# Reading a minibinder interface on nucleoside-triphosphatase DRN29_00630

The starting design is a helical minibinder of 65 residues. It sits against nucleoside-triphosphatase DRN29_00630, or possibly one domain of that protein, using its second and third helices.

Target sequence: MHIKNILLTGKPGCGKTTLIKQIIEELGLDAGGFYTLEIRREGKREGFKIITLDGKEGLLAHVNIRSPYRVSKYGVDIKNLEEIGVKSILDALEKNKVIVIDEIGKMELFSEQFRNAVLAALDSQSKVLATIMLAANPFADEIKKRQDVKLFYLTPENRKKVKEEIKAIFQQSL

Starting binder: NPSPEFLAKKRKLRELLEQLKQAKSQEERNRIEAQIDDVIDEIEPDPSYSKADGIIDEALIIMEQ

The two are predicted to dock like this:
């Protein structure tokens, strides 16, 4: 059985997003989907944004967003997540690209469309390279248990080994 | 040596983390998490703080991020 779904988890700031970017660049992968980034103003975190691999951007969450969907002090912009983030997953799926999802996390999981897009990507023929929340969550926990998913817990100590392992997996299936 | 101000921030953070573990509703969790995020914003630039301390990592794990 060939694994095509790679998920990274680990402590915040352990370099999950950087590792995914390095793998895409080093293997020359044709990839779509999105990343998230912090928004900071004068050293203070004010929110998060989505950046698609083809360069579209939008707010994911912000202190100034009034929304019934909230994590901590941030209101979540579900419409932007769906119109930019979910759309980037579905476009990559349609084009048979490697699908990047950073992150399968608490903010994104408010969206049923996002949850469905994640499952569609995992069930498809496309390779998936994603990050997933460390903490317990019913949806995320079911994904982590899937037989067709390889889950890595990333640390500074294992980073190089994990990168080499992921590259080997994707080269076997390229 | 860590400053008394930094140690007070760590105590505050630990107190909030204990409150978060006992929270009974999402609205209560959001209020406590907002305070935790504010304290993290104060700890990160503090000259006494280093990543080896681990307190911010612990907080983010407990907050499910």
């Amino acid at each position: 059985m060939h694994i095509k779904n790679i998920l990274l988890t680990g402590k915040p700031g352990c370099g999950k997003t950087t590792l995914i970017k390095q793998i895409i660049e080093e293997l020359g992968l044709d990839a779509g989907g999105f990343y998230t980034l912090e928004i900071r103003r004068e050293g203070k975190r004010e929110g998060f944004k989505i950046i698609t691999l083809d360069g579209k951007e939008g707010l994911l969450a912000h202190v100034n967003i009034r929304s019934p969907y909230r994590v901590s002090k941030y209101g979540v912009d579900i419409k932007n997540l769906e119109e930019i983030g979910v759309k980037s997953i579905l476009d990559a799926l349609e084009k048979n690209k490697v699908i990047v999802i950073d992150e399968i996390g608490k903010m994104e999981l408010f969206s049923e469309q996002f949850r469905n897009a994640v499952l569609a990507a995992l069930d498809s023929q496309s390779k998936v390279l994603a990050t997933i929340m460390l903490a317990a969550n019913p949806f995320a926990d079911e994904i982590k248990k899937r037989q067709d998913v390889k889950l890595f817990y990333l640390t500074p100590e294992n980073r190089k080994k994990v990168k080499e392992e992921i590259k080997a997996i994707f080269q076997q299936s390229l | 040596n860590p400053s008394p101000e930094f140690l007070a921030k760590k105590r505050k953070l630990r107190e909030l983390l204990e409150q978060l573990k006992q929270a009974k509703s999402q609205e209560e969790r959001n209020r406590i998490e907002a305070q935790i995020d504010d304290v993290i914003d104060e700890i990160e630039p503090d000259p006494s703080y280093s990543k080896a301390d681990g307190i911010i990592d612990e907080a983010l794990i407990i907050m499910e991020q």

Helix 2 presents an acidic face to a basic patch. Binder D37 forms a salt bridge with target R45, D38 and D41 pair with target K73, and E44 pairs with target R40. Binder N30, E33, A34 and D37 all hydrogen-bond to target S72, while R29 lies near the like charge of target K106. On helix 3, L60 rests against target P12 and I61 against target K11.

All structures and outcomes here come from computation, not from binding measurements. Each mutant is built on the baseline, the best design so far, and compared with it.

## 1. D37G and D41E

This mutant is disfavored by the calculation. Binder D37 bridges to target R45 and hydrogen-bonds to S72, while binder D41 pairs with target K73. Glycine removes one carboxylate, glutamate moves the other outward, and the model no longer places the binder reliably. Either replacement could be responsible, and neither is kept.

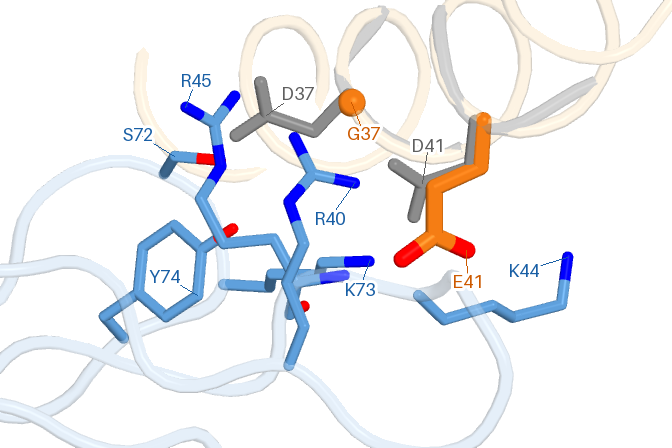
D37G and D41E overlaid on the baseline pose near target R45, S72 and K73, with old side chains gray, new ones orange and target residues blue. Only one of the repeated predictions is pictured each time, with dashes for its possible hydrogen bonds; the text counts only contacts that most of the models share.

## 2. V39L

V39L is predicted to stabilize the complex and enters the baseline. Neither side chain at this helix 2 position keeps contact with the target, although binder E64 now meets target P12. Leucine generally suits a helix better than valine, so the benefit may come through the binder's own fold.

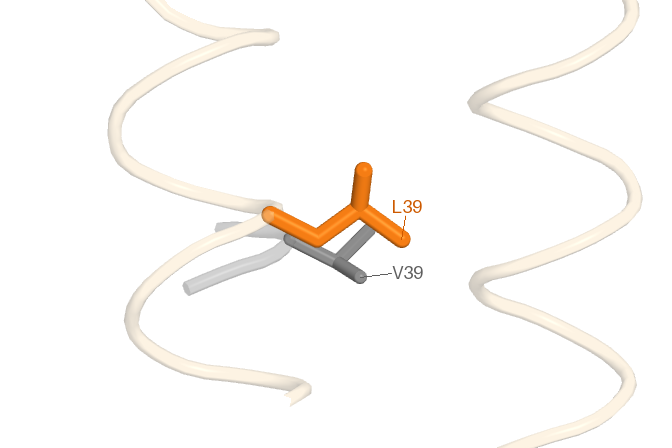
V39L, with no target residue near enough to be drawn.

## 3. A34G

The calculation favors A34G, which is carried forward. Glycine gives up alanine's contact with target K73 but keeps the backbone hydrogen bond to target S72. Binder E64 shifts from target P12 to A135, and binder D41 loses its bridge to target K73. Removing the methyl group may let helix 2 settle closer to the target loop.

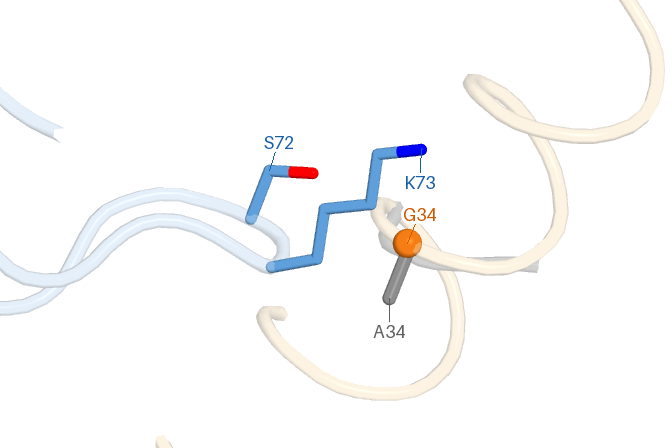
A34G beside target S72 and K73.

## 4. E33G, K51L and M63I

With these three replacements the binder is more likely to bind, by the model, and all join the baseline. G33 loses the glutamate's packing against target S72 but retains the backbone hydrogen bond. On helix 3, position 51 stays clear of the target, while I63 only grazes target V71, S72 and K106, lacking the backbone bond that M63 makes to K106.

Elsewhere, binder D41 regains target K73, N30 leans on target R70, I61 moves from target K11 to L134, and E64 lets go of target A135. No single replacement can be credited.

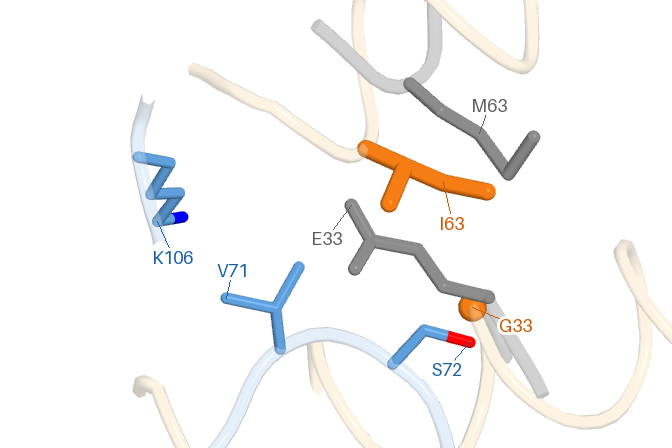
E33G and M63I with target V71, S72 and K106.

## 5. I61F

I61F is predicted to destabilize the complex greatly, so isoleucine stays. Binder I61 nestles against target L134 and A135, whereas the phenylalanine mutant has no dependable placement. Both residues are hydrophobic, which suggests a problem of shape: a rigid ring may not fit this loop.

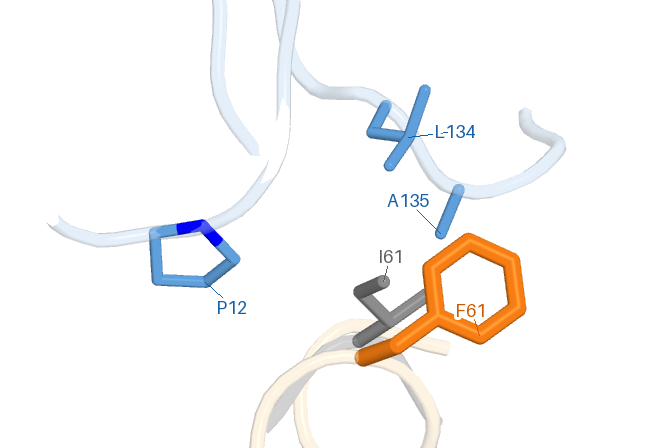
I61F among target P12, L134 and A135.

## 6. I63Q

The calculation strongly disfavors I63Q, and it is dropped. Binder I63 only brushes target V71, S72 and K106, yet with glutamine the model cannot settle on a binding mode. Such light contacts hardly explain the loss. A nonpolar side chain here may help hold helix 3 against the rest of the binder.

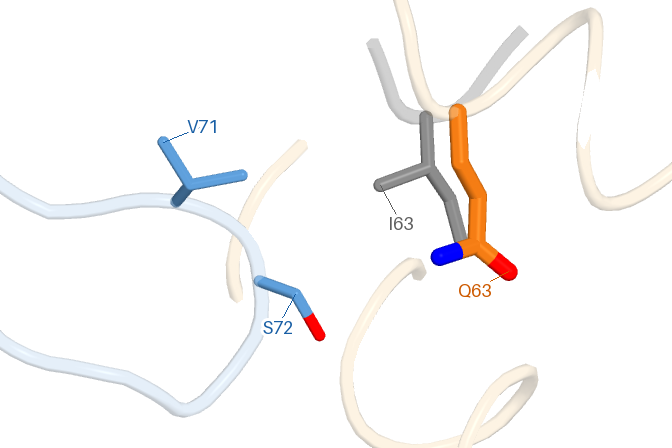
I63Q near target V71 and S72.

## 7. R29Q and L60Y

By the model, this mutant is less likely to bind, and the baseline stands. Q29 removes a positive charge near target K106 and makes no lasting contact. Y60 still covers target P12 and adds a hydrogen bond to target R45, while binder I63 gains a backbone bond to target K106. However, binder I61 loses target L134 and A135, which may outweigh those gains. The two replacements cannot be judged separately.

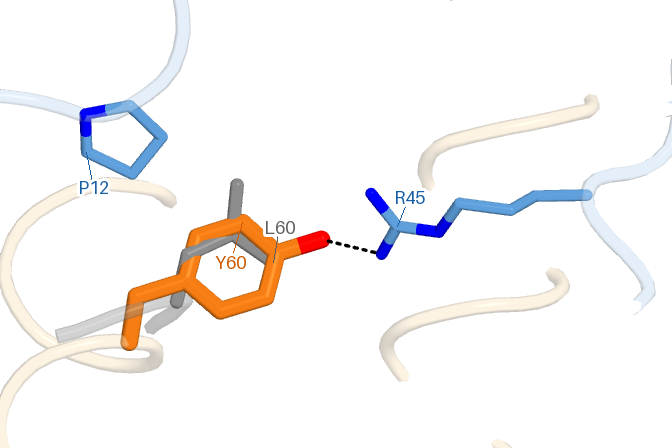
L60Y with target P12 and R45.

## 8. I63D

I63D is heavily disfavored by the calculation and is set aside. The isoleucine's glancing contacts give way to an uncertain binding mode, even though nearby target K106 might seem to invite an acid. Together with I63Q, this suggests that position 63 needs nonpolar character. Aspartate is also a poor helix former.

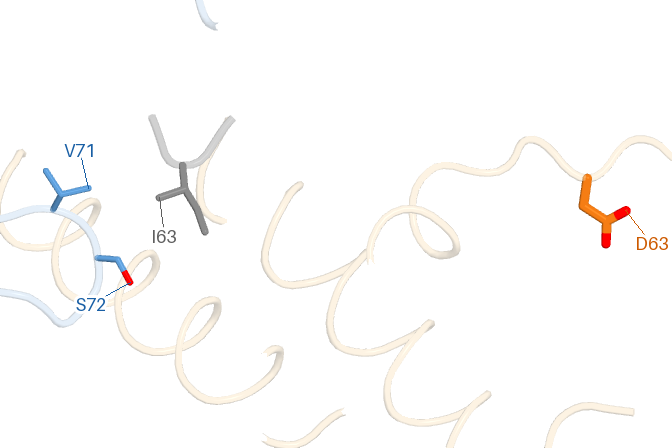
I63D overlaid on the baseline pose beside target V71 and S72.

## 9. N30Y

A large destabilization of the complex is predicted for N30Y, so asparagine remains. Binder N30 fits against target R70 and S72 and hydrogen-bonds to the S72 backbone. With tyrosine, no trustworthy arrangement emerges. The ring probably crowds a spot suited to a compact amide.

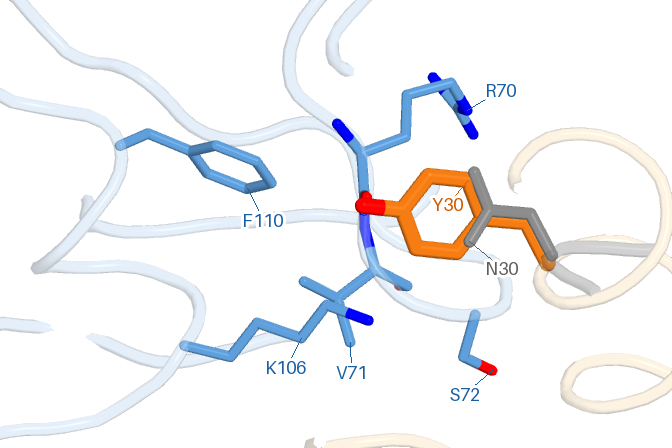
N30Y overlaid on the baseline pose near target R70, S72 and K106.

## 10. D41N and L60N

This pair leaves the binder much less likely to bind, by the model, and is discarded. Binder D41 bridges target R40 and K73, lies against K44 and hydrogen-bonds to the R45 backbone, while binder L60 covers target P12. The mutant cannot be placed with confidence. Asparagine cannot form the salt bridges, making D41N a plausible cause, but the shorter, polar N60 may contribute.

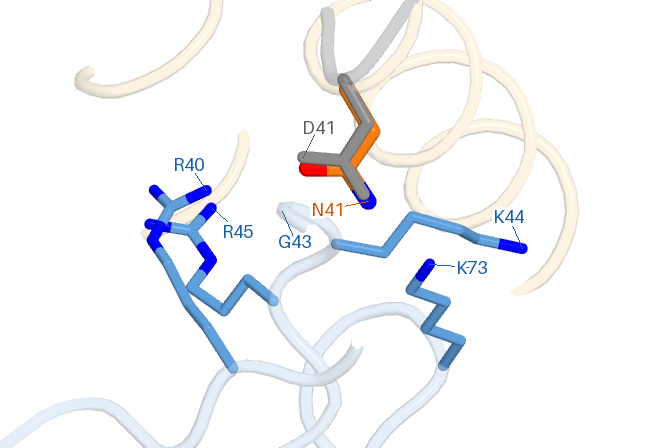
D41N surrounded by target R40, K44, R45 and K73.

## 11. L60I, E64A and Q65M

The calculation disfavors this mutant by a wide margin, leaving the baseline unchanged. Binder L60 touches target P12, E64 sits near the like charge of target E103, and the terminal Q65 bonds through its backbone to target K106. Removing that charge pairing might seem helpful, but the mutant yields no reliable complex, and the contacts do not reveal which replacement is responsible.

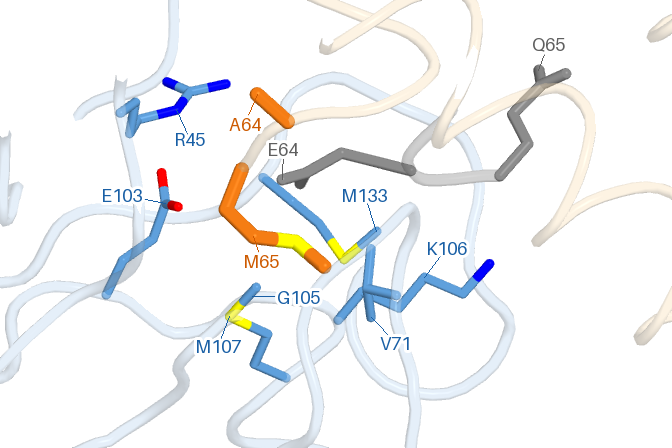
E64A and Q65M overlaid on the baseline pose near target E103, K106 and M133.

## 12. L60Q

L60Q is favored by the calculation and becomes part of the baseline. Glutamine lies against target P12 just as leucine does, so the contacts do not explain the gain. Its methylene groups may preserve the packing while its amide suits the polar surroundings near target R45.

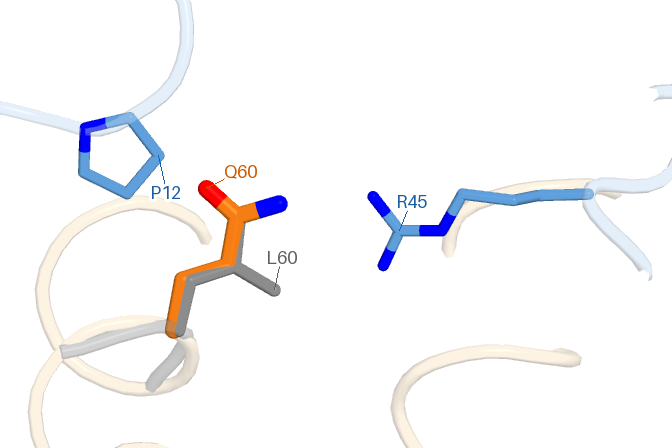
L60Q with target P12 and R45.

## 13. R14E and P45M

Together these replacements are predicted to stabilize the complex, and both are kept. Position 14, on helix 1, stays off the target. At the end of helix 2, M45 reaches target G43, a contact that proline lacks. Binder I61 also gains target P12, while binder D57 loses a salt bridge to target K11. The new packing may help, as may a more negative binder facing a basic surface, but neither effect is isolated.

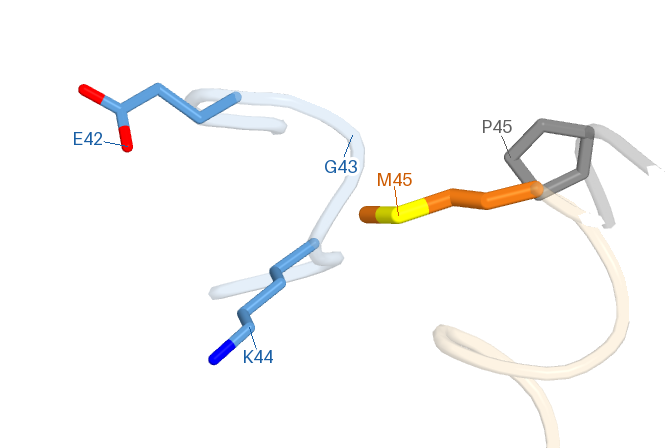
P45M beside target E42, G43 and K44.

## 14. G34W

With G34W, binding becomes far less likely by the model, so glycine is retained. Binder G34 hydrogen-bonds through its backbone to target S72, whereas tryptophan leaves the binder without a credible placement. The order of glycine, then alanine, with tryptophan far behind, suggests very little room here.

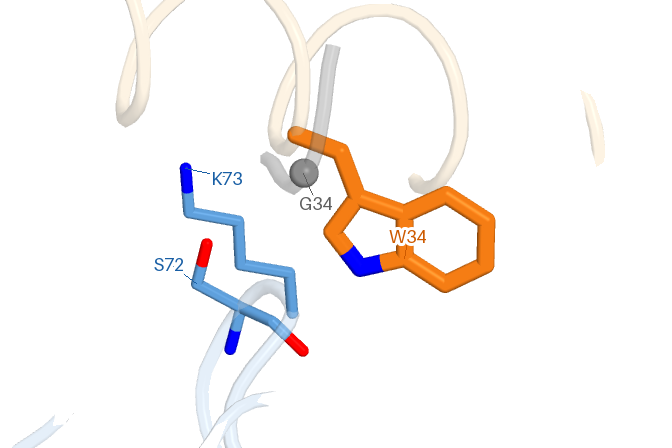
G34W next to target S72 and K73.

## 15. I63M and Q65S

This mutant is predicted to destabilize the complex and is not adopted. M63 restores a backbone hydrogen bond to target K106, and S65 keeps the one made by Q65. Binder E64 gains contact with target M133 and bonds to the backbones of L134 and A135, but binder I61 loses target A135. As in mutant 7, added hydrogen bonds may not repay weaker packing by I61.

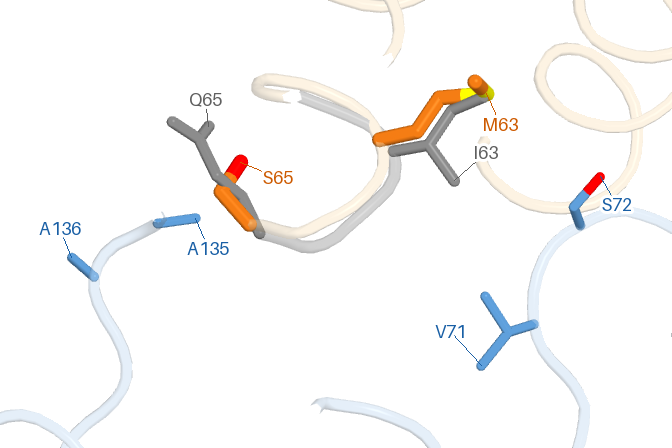
I63M and Q65S with target V71, S72, A135 and A136.

## 16. E64Q and Q65R

The calculation strongly disfavors this pair, and the baseline holds. Q64, like glutamate, only skims target K106, M133 and A135, now also brushing V71. R65 keeps the backbone bond to target K106, and binder D57 regains target K11. These contacts do not account for so large a loss, though a more positive tail may be unwelcome beside target K106.

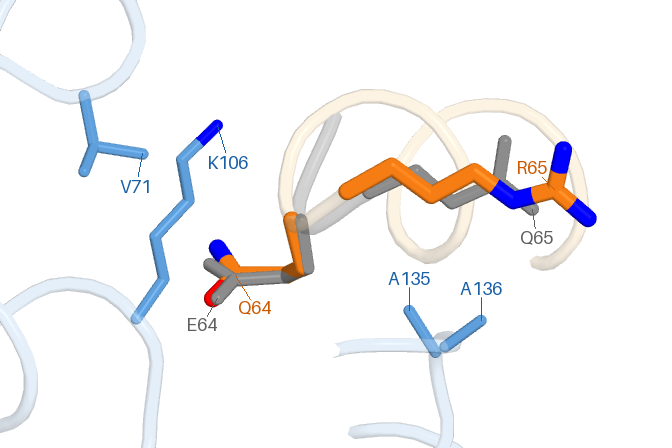
E64Q and Q65R with target V71, K106, A135 and A136.

## What this target wants from a binder

The best design is mutant 13, carrying R14E, E33G, A34G, V39L, P45M, K51L, L60Q and M63I. By the model, it is far more likely to bind than the starting design, and its interface is predicted with confidence.

Final binder: NPSPEFLAKKRKLEELLEQLKQAKSQEERNRIGGQIDDLIDEIEMDPSYSLADGIIDEAQIIIEQ

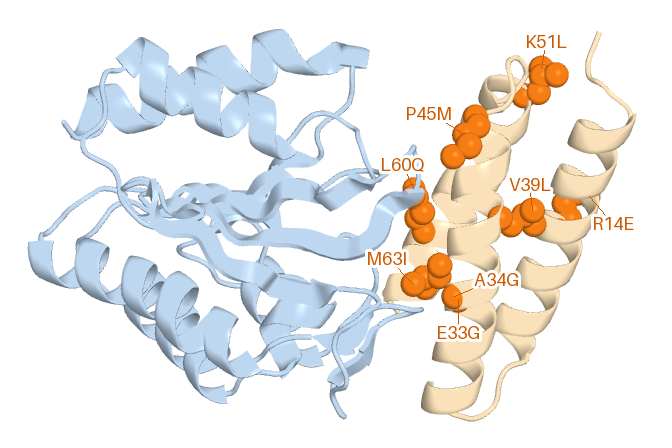
The whole final complex, with the target pale blue, the binder pale orange and side chains that differ from the start as orange spheres.

The predictions favor an acidic face on helix 2, with binder D37, D38, D41 and E44 meeting target R40, R45 and K73. Around target S72 they favor small residues: a compact amide at binder position 30 and glycine at 34. G33 and the M45 contact with target G43 also belong to the best design, though neither is tested alone.

On helix 3, the calculation prefers glutamine at 60 against target P12, isoleucine at 61 against target P12, L134 and A135, and a nonpolar residue at 63. Leucine at 39 is favored from outside the interface.

The predictions argue against aromatic rings at binder positions 30, 34 and 61, and against glutamine or aspartate at 63. Changes to D37, D41, E64 or Q65 call for caution, since every mutant involving them is disfavored, although each carries several replacements. Extra hydrogen bonds bring no predicted benefit in the mutants where I61 loses part of its packing.